The nanobody covered a patch of its target, a single-stranded DNA-binding protein from Nocardiaceae, where a loop and short helix near the N-terminus lie beside a group of strands that includes the C-terminal one.

Target sequence: MAEAPDPDRENPAAYEVLSERDFALLVKDPDSAVGRKIVLFGVVTQFDAATGTRQFRADTGPIQLESAYAYNQNTAVEARDAALVADVVEDDVVKMYVEVGGSVSYDTQIGGRTTVPGVIVNMIEIVD

Starting nanobody: EVQLVESGGGLVQAGGSLRLSCVASGITKSGPFMAWYRQPPGNERDWVATIGTSSTWYADSVKGRFTVSRDNAKNTLYLQMNSLEPEDTATYYCWDGYYDIWGQGTLVTVSS

Here is the predicted structure of the unmutated complex.
Amino acid sequence: MAEAPDPDRENPAAYEVLSERDFALLVKDPDSAVGRKIVLFGVVTQFDAATGTRQFRADTGPIQLESAYAYNQNTAVEARDAALVADVVEDDVVKMYVEVGGSVSYDTQIGGRTTVPGVIVNMIEIVD
Amino acid sequence: EVQLVESGGGLVQAGGSLRLSCVASGITKSGPFMAWYRQPPGNERDWVATIGTSSTWYADSVKGRFTVSRDNAKNTLYLQMNSLEPEDTATYYCWDGYYDIWGQGTLVTVSS
């Protein structure tokens, strides 16, 4: 069954800019926000063979911060198309237009599990 | 200071064509995404087209009639509008994704 067309996927204005409070509420229960289009800012913390060709991890937030180290929400990010992130590397500061994908869980090196919000990137800018 | 300035709007009869330009000034960097929007009289601003590094996307209402393009050497975004219809009447706005800024708009009036 083919995925339904989304006429707003490349419409930047369809993406909601959240307050810090609304973002905090969203990340408490990402599964309830699946399909919401939002704007996220962040710093890429891991983008390598272990994450994949279009999957990476980032520390994110809903507003642009002056310091990359201030972003504090660990987020699993998947690009809708690998070409979107061909020039993105670890430590890049980014602005992303994302669709919330729900909760993502993965095993850590120390044997525990981590659950974070997951998002799908439809448009991305590398910013200063 | 970064500014976007649209031009090329005017009065045109249905079936006609116009080419809009959006010149960016004061920029030191550019990102991959820019877009055109339009605001019909008394209505909300509607998305028209987005351009990225190697792809373009269009609202269904303008597909096949409008073409977005850009000339990075001139820091200029274009919108070629063909087969214009009265419902295309609107103020057209340019948007830059890197700076998240808008131009002042240029008015297009399509008469029947």

Residues were numbered sequentially along each chain, not by an antibody scheme. Every structure and every effect on binding came from computational prediction, not measurement.

At the start, binder framework residues Tyr37 and Trp47, together with CDR2, met target Glu10 to Ala13, while CDR1 and CDR3 lay mainly against the strands. Each trial made one substitution in the best binder so far, called the reference, and was compared with it.

Trial 1 made W95K in CDR3, where the tryptophan had rested against target Pro12 and Tyr97. The substitution seemed to diminish predicted affinity greatly. No reliable binding pose emerged, probably because a flexible, charged lysine could not replace a broad aromatic face against those two rings.

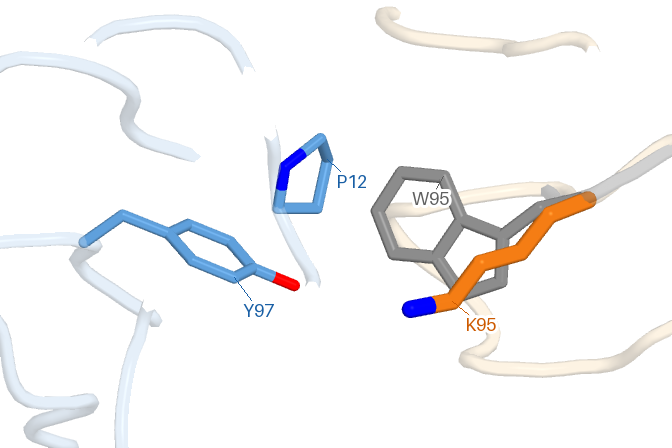
W95K is overlaid on the reference pose, with the old side chain gray, the new one orange, and target Pro12 and Tyr97 blue. Each close-up shows one of several predicted models, with close polar atoms joined by dashes; the text goes by what most predictions agree on, which may be fewer bonds.

Trial 2 made T50H in CDR2, where the threonine had hydrogen-bonded to the backbone of target Glu10. With this substitution, engagement was predicted to be severely impaired. The binder could not be placed with confidence, suggesting that an imidazole was too bulky for a spot that suited a short hydroxyl side chain.

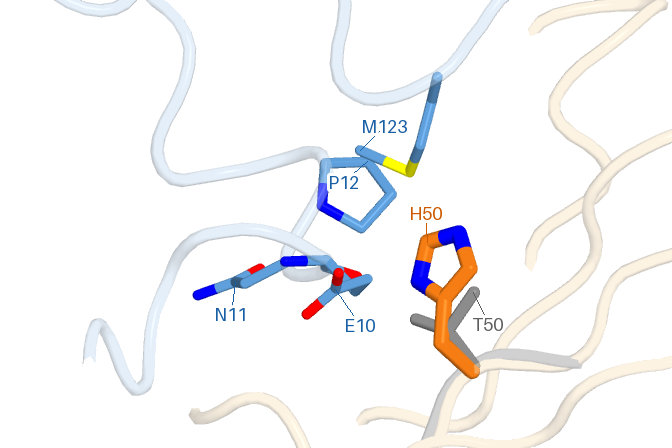
T50H is overlaid on the reference pose beside target Glu10, Asn11, Pro12 and Met123.

Trial 3 made G97N in CDR3, at a glycine that had only grazed target Lys95, Tyr97 and Glu125. The computed effect on binding was strongly negative. The complex had no dependable arrangement, perhaps because there was too little room for an amide.

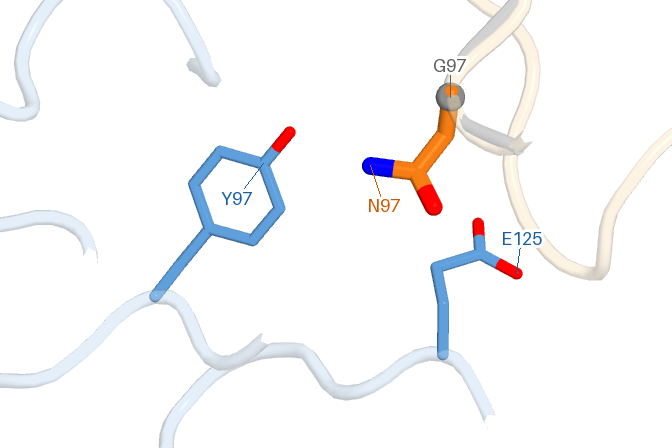
G97N is overlaid on the reference pose beside target Tyr97 and Glu125.

Trial 4 made F33Y in CDR1, where the phenylalanine had leaned on target Met123 and made a backbone hydrogen bond to Glu125. Here the substitution lowered modelled binding sharply. No convincing pose remained; the added hydroxyl may have crowded a largely nonpolar site.

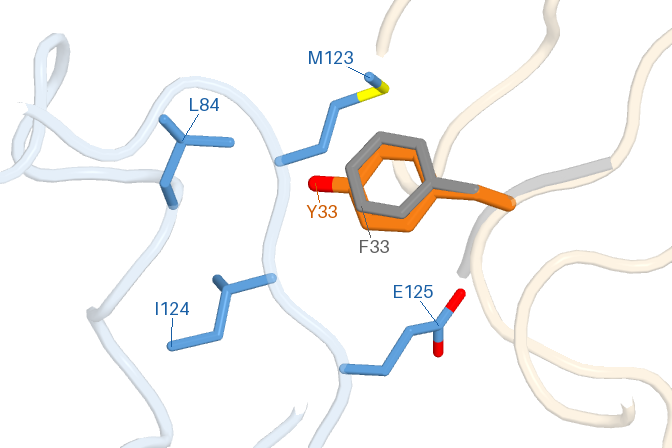
F33Y is overlaid on the reference pose beside target Leu84, Met123, Ile124 and Glu125.

Trial 5 made W57F in CDR2, where the tryptophan had lain against target Glu10. The substitution seemed to leave predicted affinity about intact, and the reference stayed as it was. Phenylalanine kept the same contact, so a smaller aromatic ring apparently sufficed.

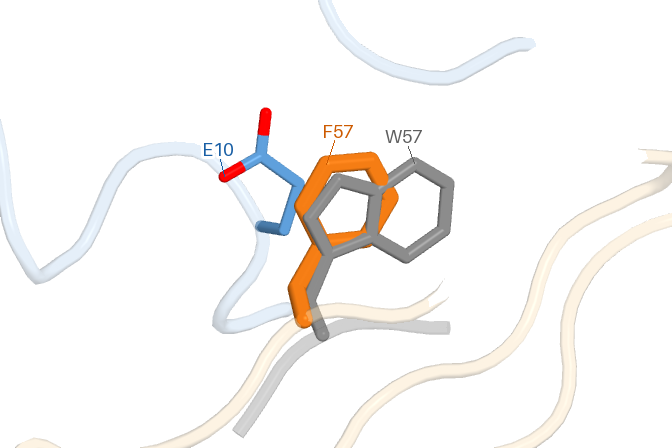
W57F is shown with target Glu10.

Trial 6 made D100E in CDR3, where the aspartate had formed a salt bridge with target Lys95. With glutamate, the binder was expected to engage less well. The bridge was gone, the new residue only brushed target Val17, and the pose shifted. Binder Phe33, Thr50 and Thr53 gained contacts with target Tyr97, Pro12 and Glu125, respectively, while binder Lys29 stopped resting on target Asp128. Since the charge was unchanged, side-chain length was the likely problem.

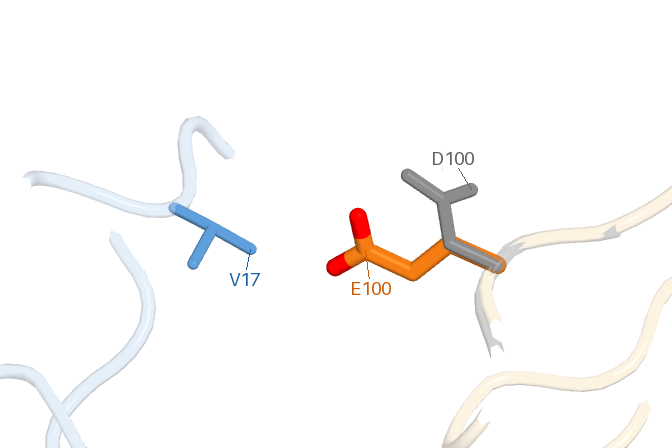
D100E is shown near target Val17, with the earlier binder overlaid on the new pose.

Trial 7 made Y98R in CDR3, where the tyrosine had covered target Val127 and hydrogen-bonded to Asp128. The predicted effect on binding was negative. The pose became uncertain; despite the acidic residues nearby, a positive charge apparently did not make up for the ring against valine.

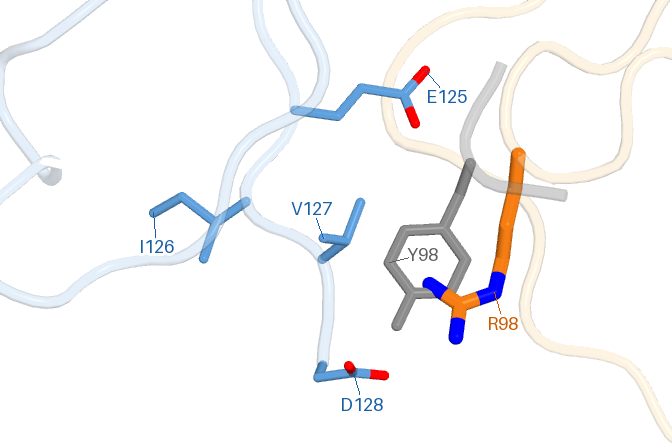
Y98R is shown with target Glu125, Ile126, Val127 and Asp128.

Trial 8 made G97A, at the glycine lying just within reach of target Lys95, Tyr97 and Glu125. Here alanine lowered computed binding greatly. No trustworthy pose was found. A methyl group may have taken up scarce space among polar groups without offering them a hydrogen bond.

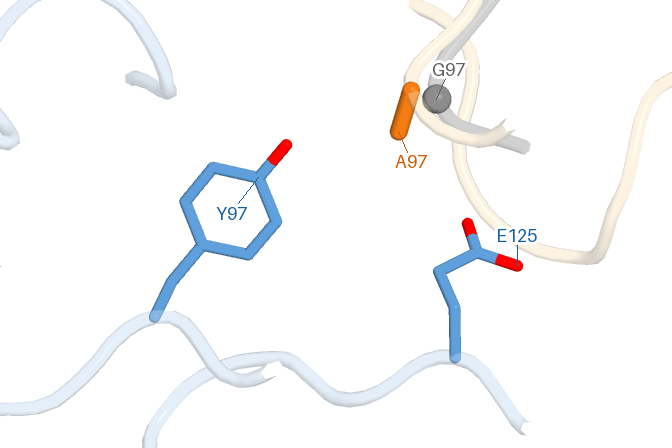
G97A is shown with target Tyr97 and Glu125.

Trial 9 made F33S, replacing the ring that had met target Met123 beside the backbone bond to Glu125. The substitution seemed to diminish modelled affinity severely. The binder had no well-defined placement, plausibly because a small polar residue gave up the hydrophobic contact.

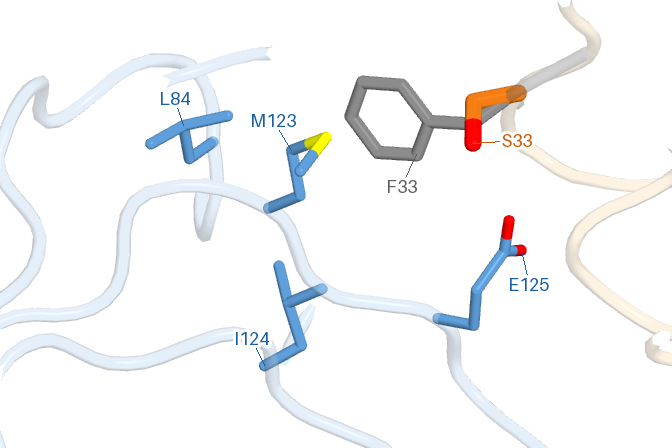
F33S is overlaid on the reference pose beside target Leu84, Met123, Ile124 and Glu125.

Trial 10 made F33L, again at the phenylalanine touching target Met123 and Glu125. With leucine, engagement was predicted to be enhanced, and this design became the reference. Leu33 nestled against target Tyr97, Met123 and Glu125, though without the backbone hydrogen bond. Binder Trp57 also reached target Leu84, while binder Lys29 no longer lay against target Asp128. A branched hydrophobic side chain probably fitted better than either ring while keeping the nonpolar surface that serine lacked.

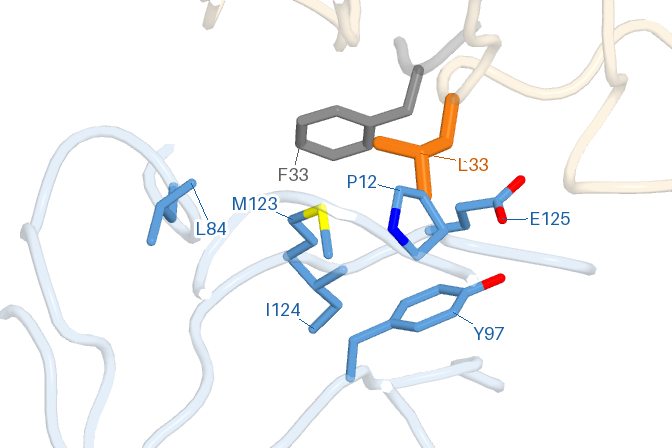
F33L is shown with target Pro12, Leu84, Tyr97 and Met123 to Glu125.

Trial 11 made T50Q, at the threonine bonded to the backbone of target Glu10. The modelled effect on binding was strongly negative. No credible complex resulted. Glutamine can also donate a hydrogen bond, but it was probably too long to do so here.

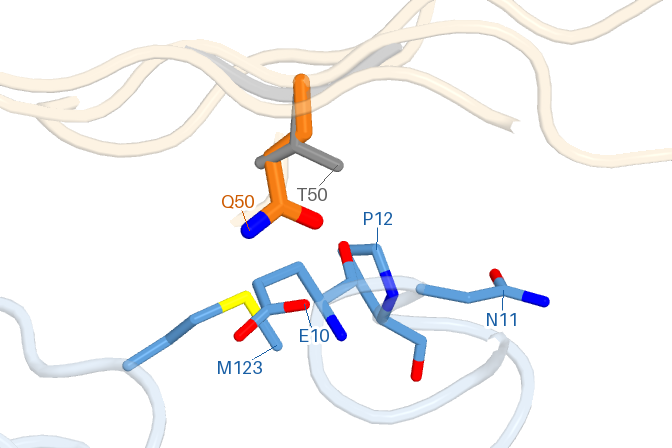
T50Q is overlaid on the reference pose beside target Glu10, Asn11, Pro12 and Met123.

Trial 12 made S54W in CDR2, where the serine had made only glancing contact with target Ala83. Here the substitution lowered predicted binding. The tryptophan settled against target Asp87, and this added contact did not explain the decline.

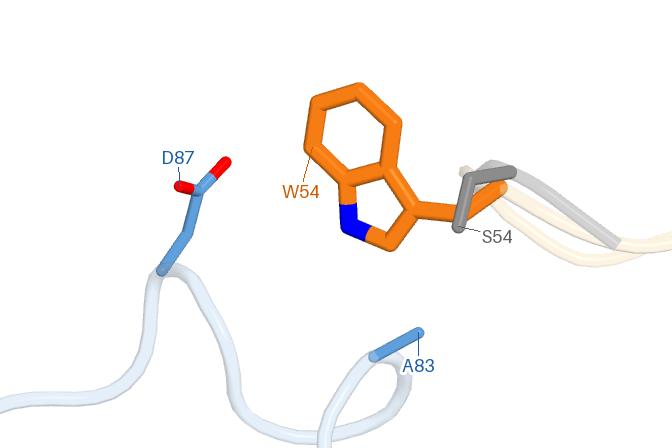
S54W is shown with target Ala83 and Asp87.

Trial 13 made T50W, once more replacing the hydrogen-bond partner of the target Glu10 backbone. The substitution seemed to diminish computed affinity greatly. As with histidine and glutamine, the pose was unresolved, consistent with a space too tight for larger residues.

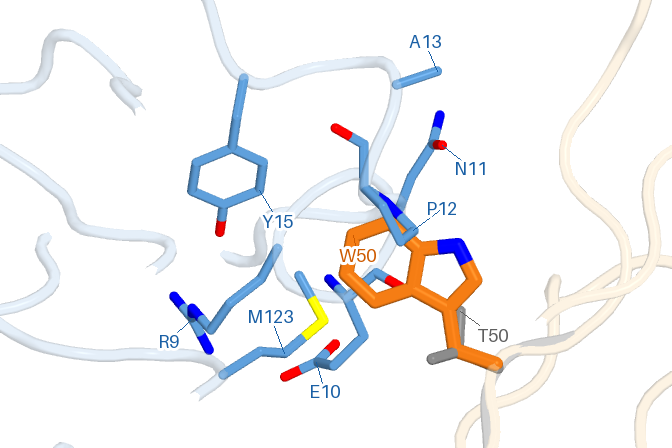
T50W is overlaid on the reference pose beside target Arg9 to Ala13, Tyr15 and Met123.

Trial 14 made Y98W, at a tyrosine that by then lay on target Val127 and hydrogen-bonded to its backbone. With tryptophan, engagement was expected to be impaired. The new residue held no consistent contact, although binder Leu33 and Thr50 both came against target Pro12. Aromatic character alone seemed insufficient without tyrosine's shape and hydroxyl.

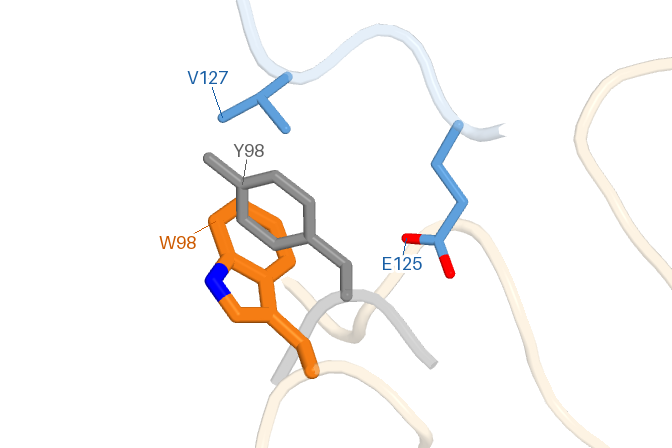
Y98W is shown with target Glu125 and Val127.

Trial 15 made G97S, at a glycine whose backbone, in this reference, hydrogen-bonded to target Lys95. The predicted effect on binding was positive, and F33L/G97S became the reference. Ser97 kept that bond, added hydrogen bonds to target Tyr97 and Glu125, and sat snugly against that tyrosine. Binder Leu33 and Tyr98 also gained backbone hydrogen bonds to target Glu125. Serine probably offered a polar group that alanine lacked, with less bulk than asparagine. Those two had been tried before F33L, however, so the background may also have mattered.

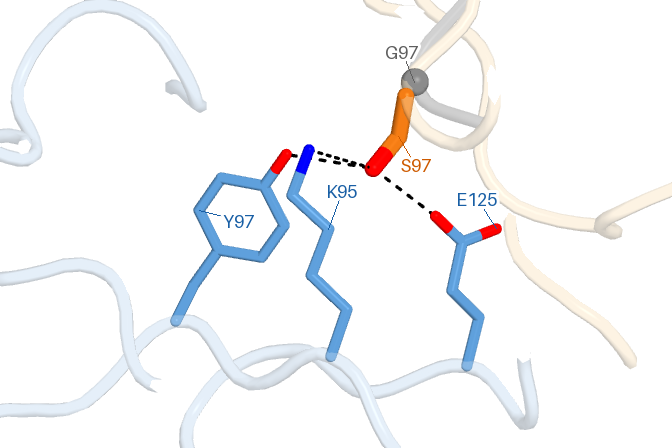
G97S is shown with target Lys95, Tyr97 and Glu125.

Trial 16 made Y98S, where the tyrosine had rested on target Val127 and shared hydrogen bonds with Glu125 and the Val127 backbone. Here serine lowered modelled binding sharply. It made no lasting contact, binder Leu33 lost its bond to target Glu125, and target Tyr97 lost both its contact with binder Trp95 and its hydrogen bond with binder Ser97. The tyrosine at binder position 98 thus appeared to brace its neighbours too.

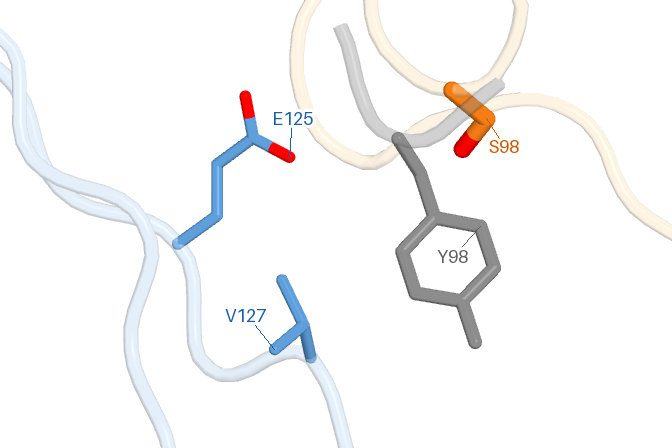
Y98S is shown with target Glu125 and Val127.

Trial 17 made P32S in CDR1, where the proline had pressed against target Glu125. The substitution seemed to enhance predicted affinity and was carried into the reference. Ser32 scarcely reached that glutamate, but binder Lys29 gained a hydrogen bond to the backbone of target Ile126. Removing proline's constraint may have let the loop settle along the target strand.

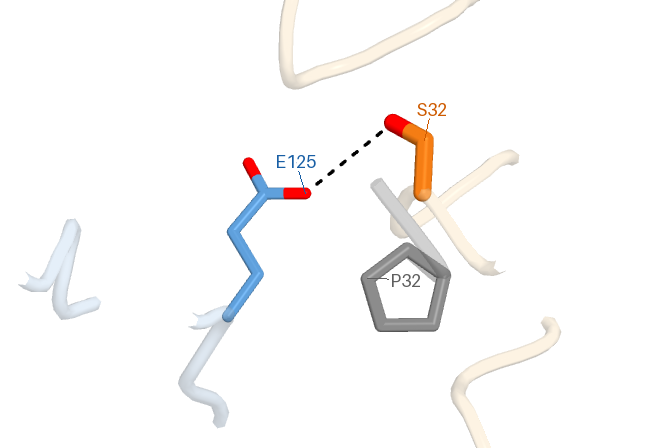
P32S is shown with target Glu125.

Trial 18 made G52V in CDR2, at a glycine with no persistent target contact. With valine, engagement was predicted to be roughly preserved, and the reference was unchanged. Val52 just skimmed target Ile124 and Glu125, suggesting room for a side chain but little to gain from this one.

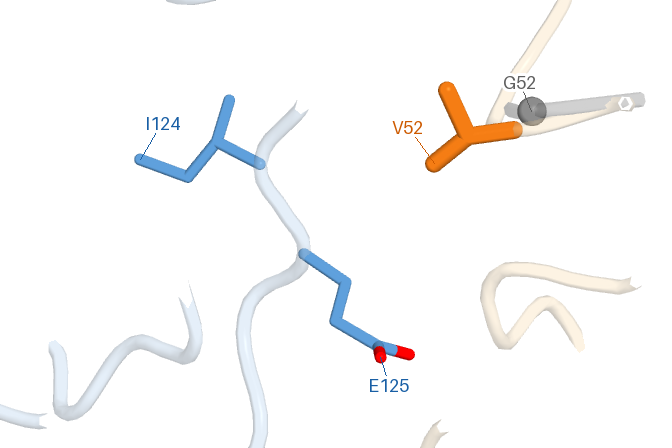
G52V is shown with target Ile124 and Glu125.

The best design was P32S/F33L/G97S, which had a confidently modelled interface and was predicted to bind far better than the starting nanobody.

Final nanobody: EVQLVESGGGLVQAGGSLRLSCVASGITKSGSLMAWYRQPPGNERDWVATIGTSSTWYADSVKGRFTVSRDNAKNTLYLQMNSLEPEDTATYYCWDSYYDIWGQGTLVTVSS

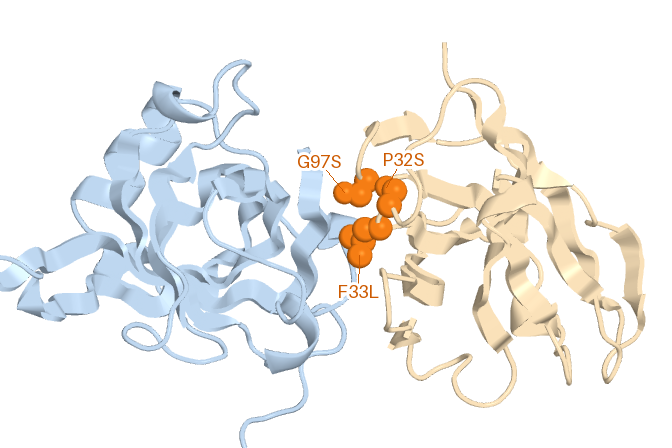
The whole final complex is shown with the target pale blue, the binder pale orange, and the P32S/F33L/G97S side chains as orange spheres.

Overall, the predictions favored a close fit over added bulk. Along the target's strands, they favored a medium-sized hydrophobic leucine at binder position 33, against target Tyr97 and Met123, and a small hydrogen-bonding serine at binder position 97, among target Lys95, Tyr97 and Glu125. Serine was preferred to proline at binder position 32. They also favored keeping binder Trp95 against target Pro12 and Tyr97, binder Tyr98 on target Val127, and the shorter acid at binder position 100, although its starting salt bridge was not among the final contacts.

At the target's N-terminal loop, the predictions favored compact binder Thr50 and accepted either aromatic residue tried at position 57; binder Tyr37 and Trp47 kept their contacts but were never varied. The binder changes to avoid were larger residues at 50, tyrosine or serine at 33, lysine at 95, alanine or asparagine at 97, tryptophan at 54, glutamate at 100, and arginine, tryptophan or serine at 98.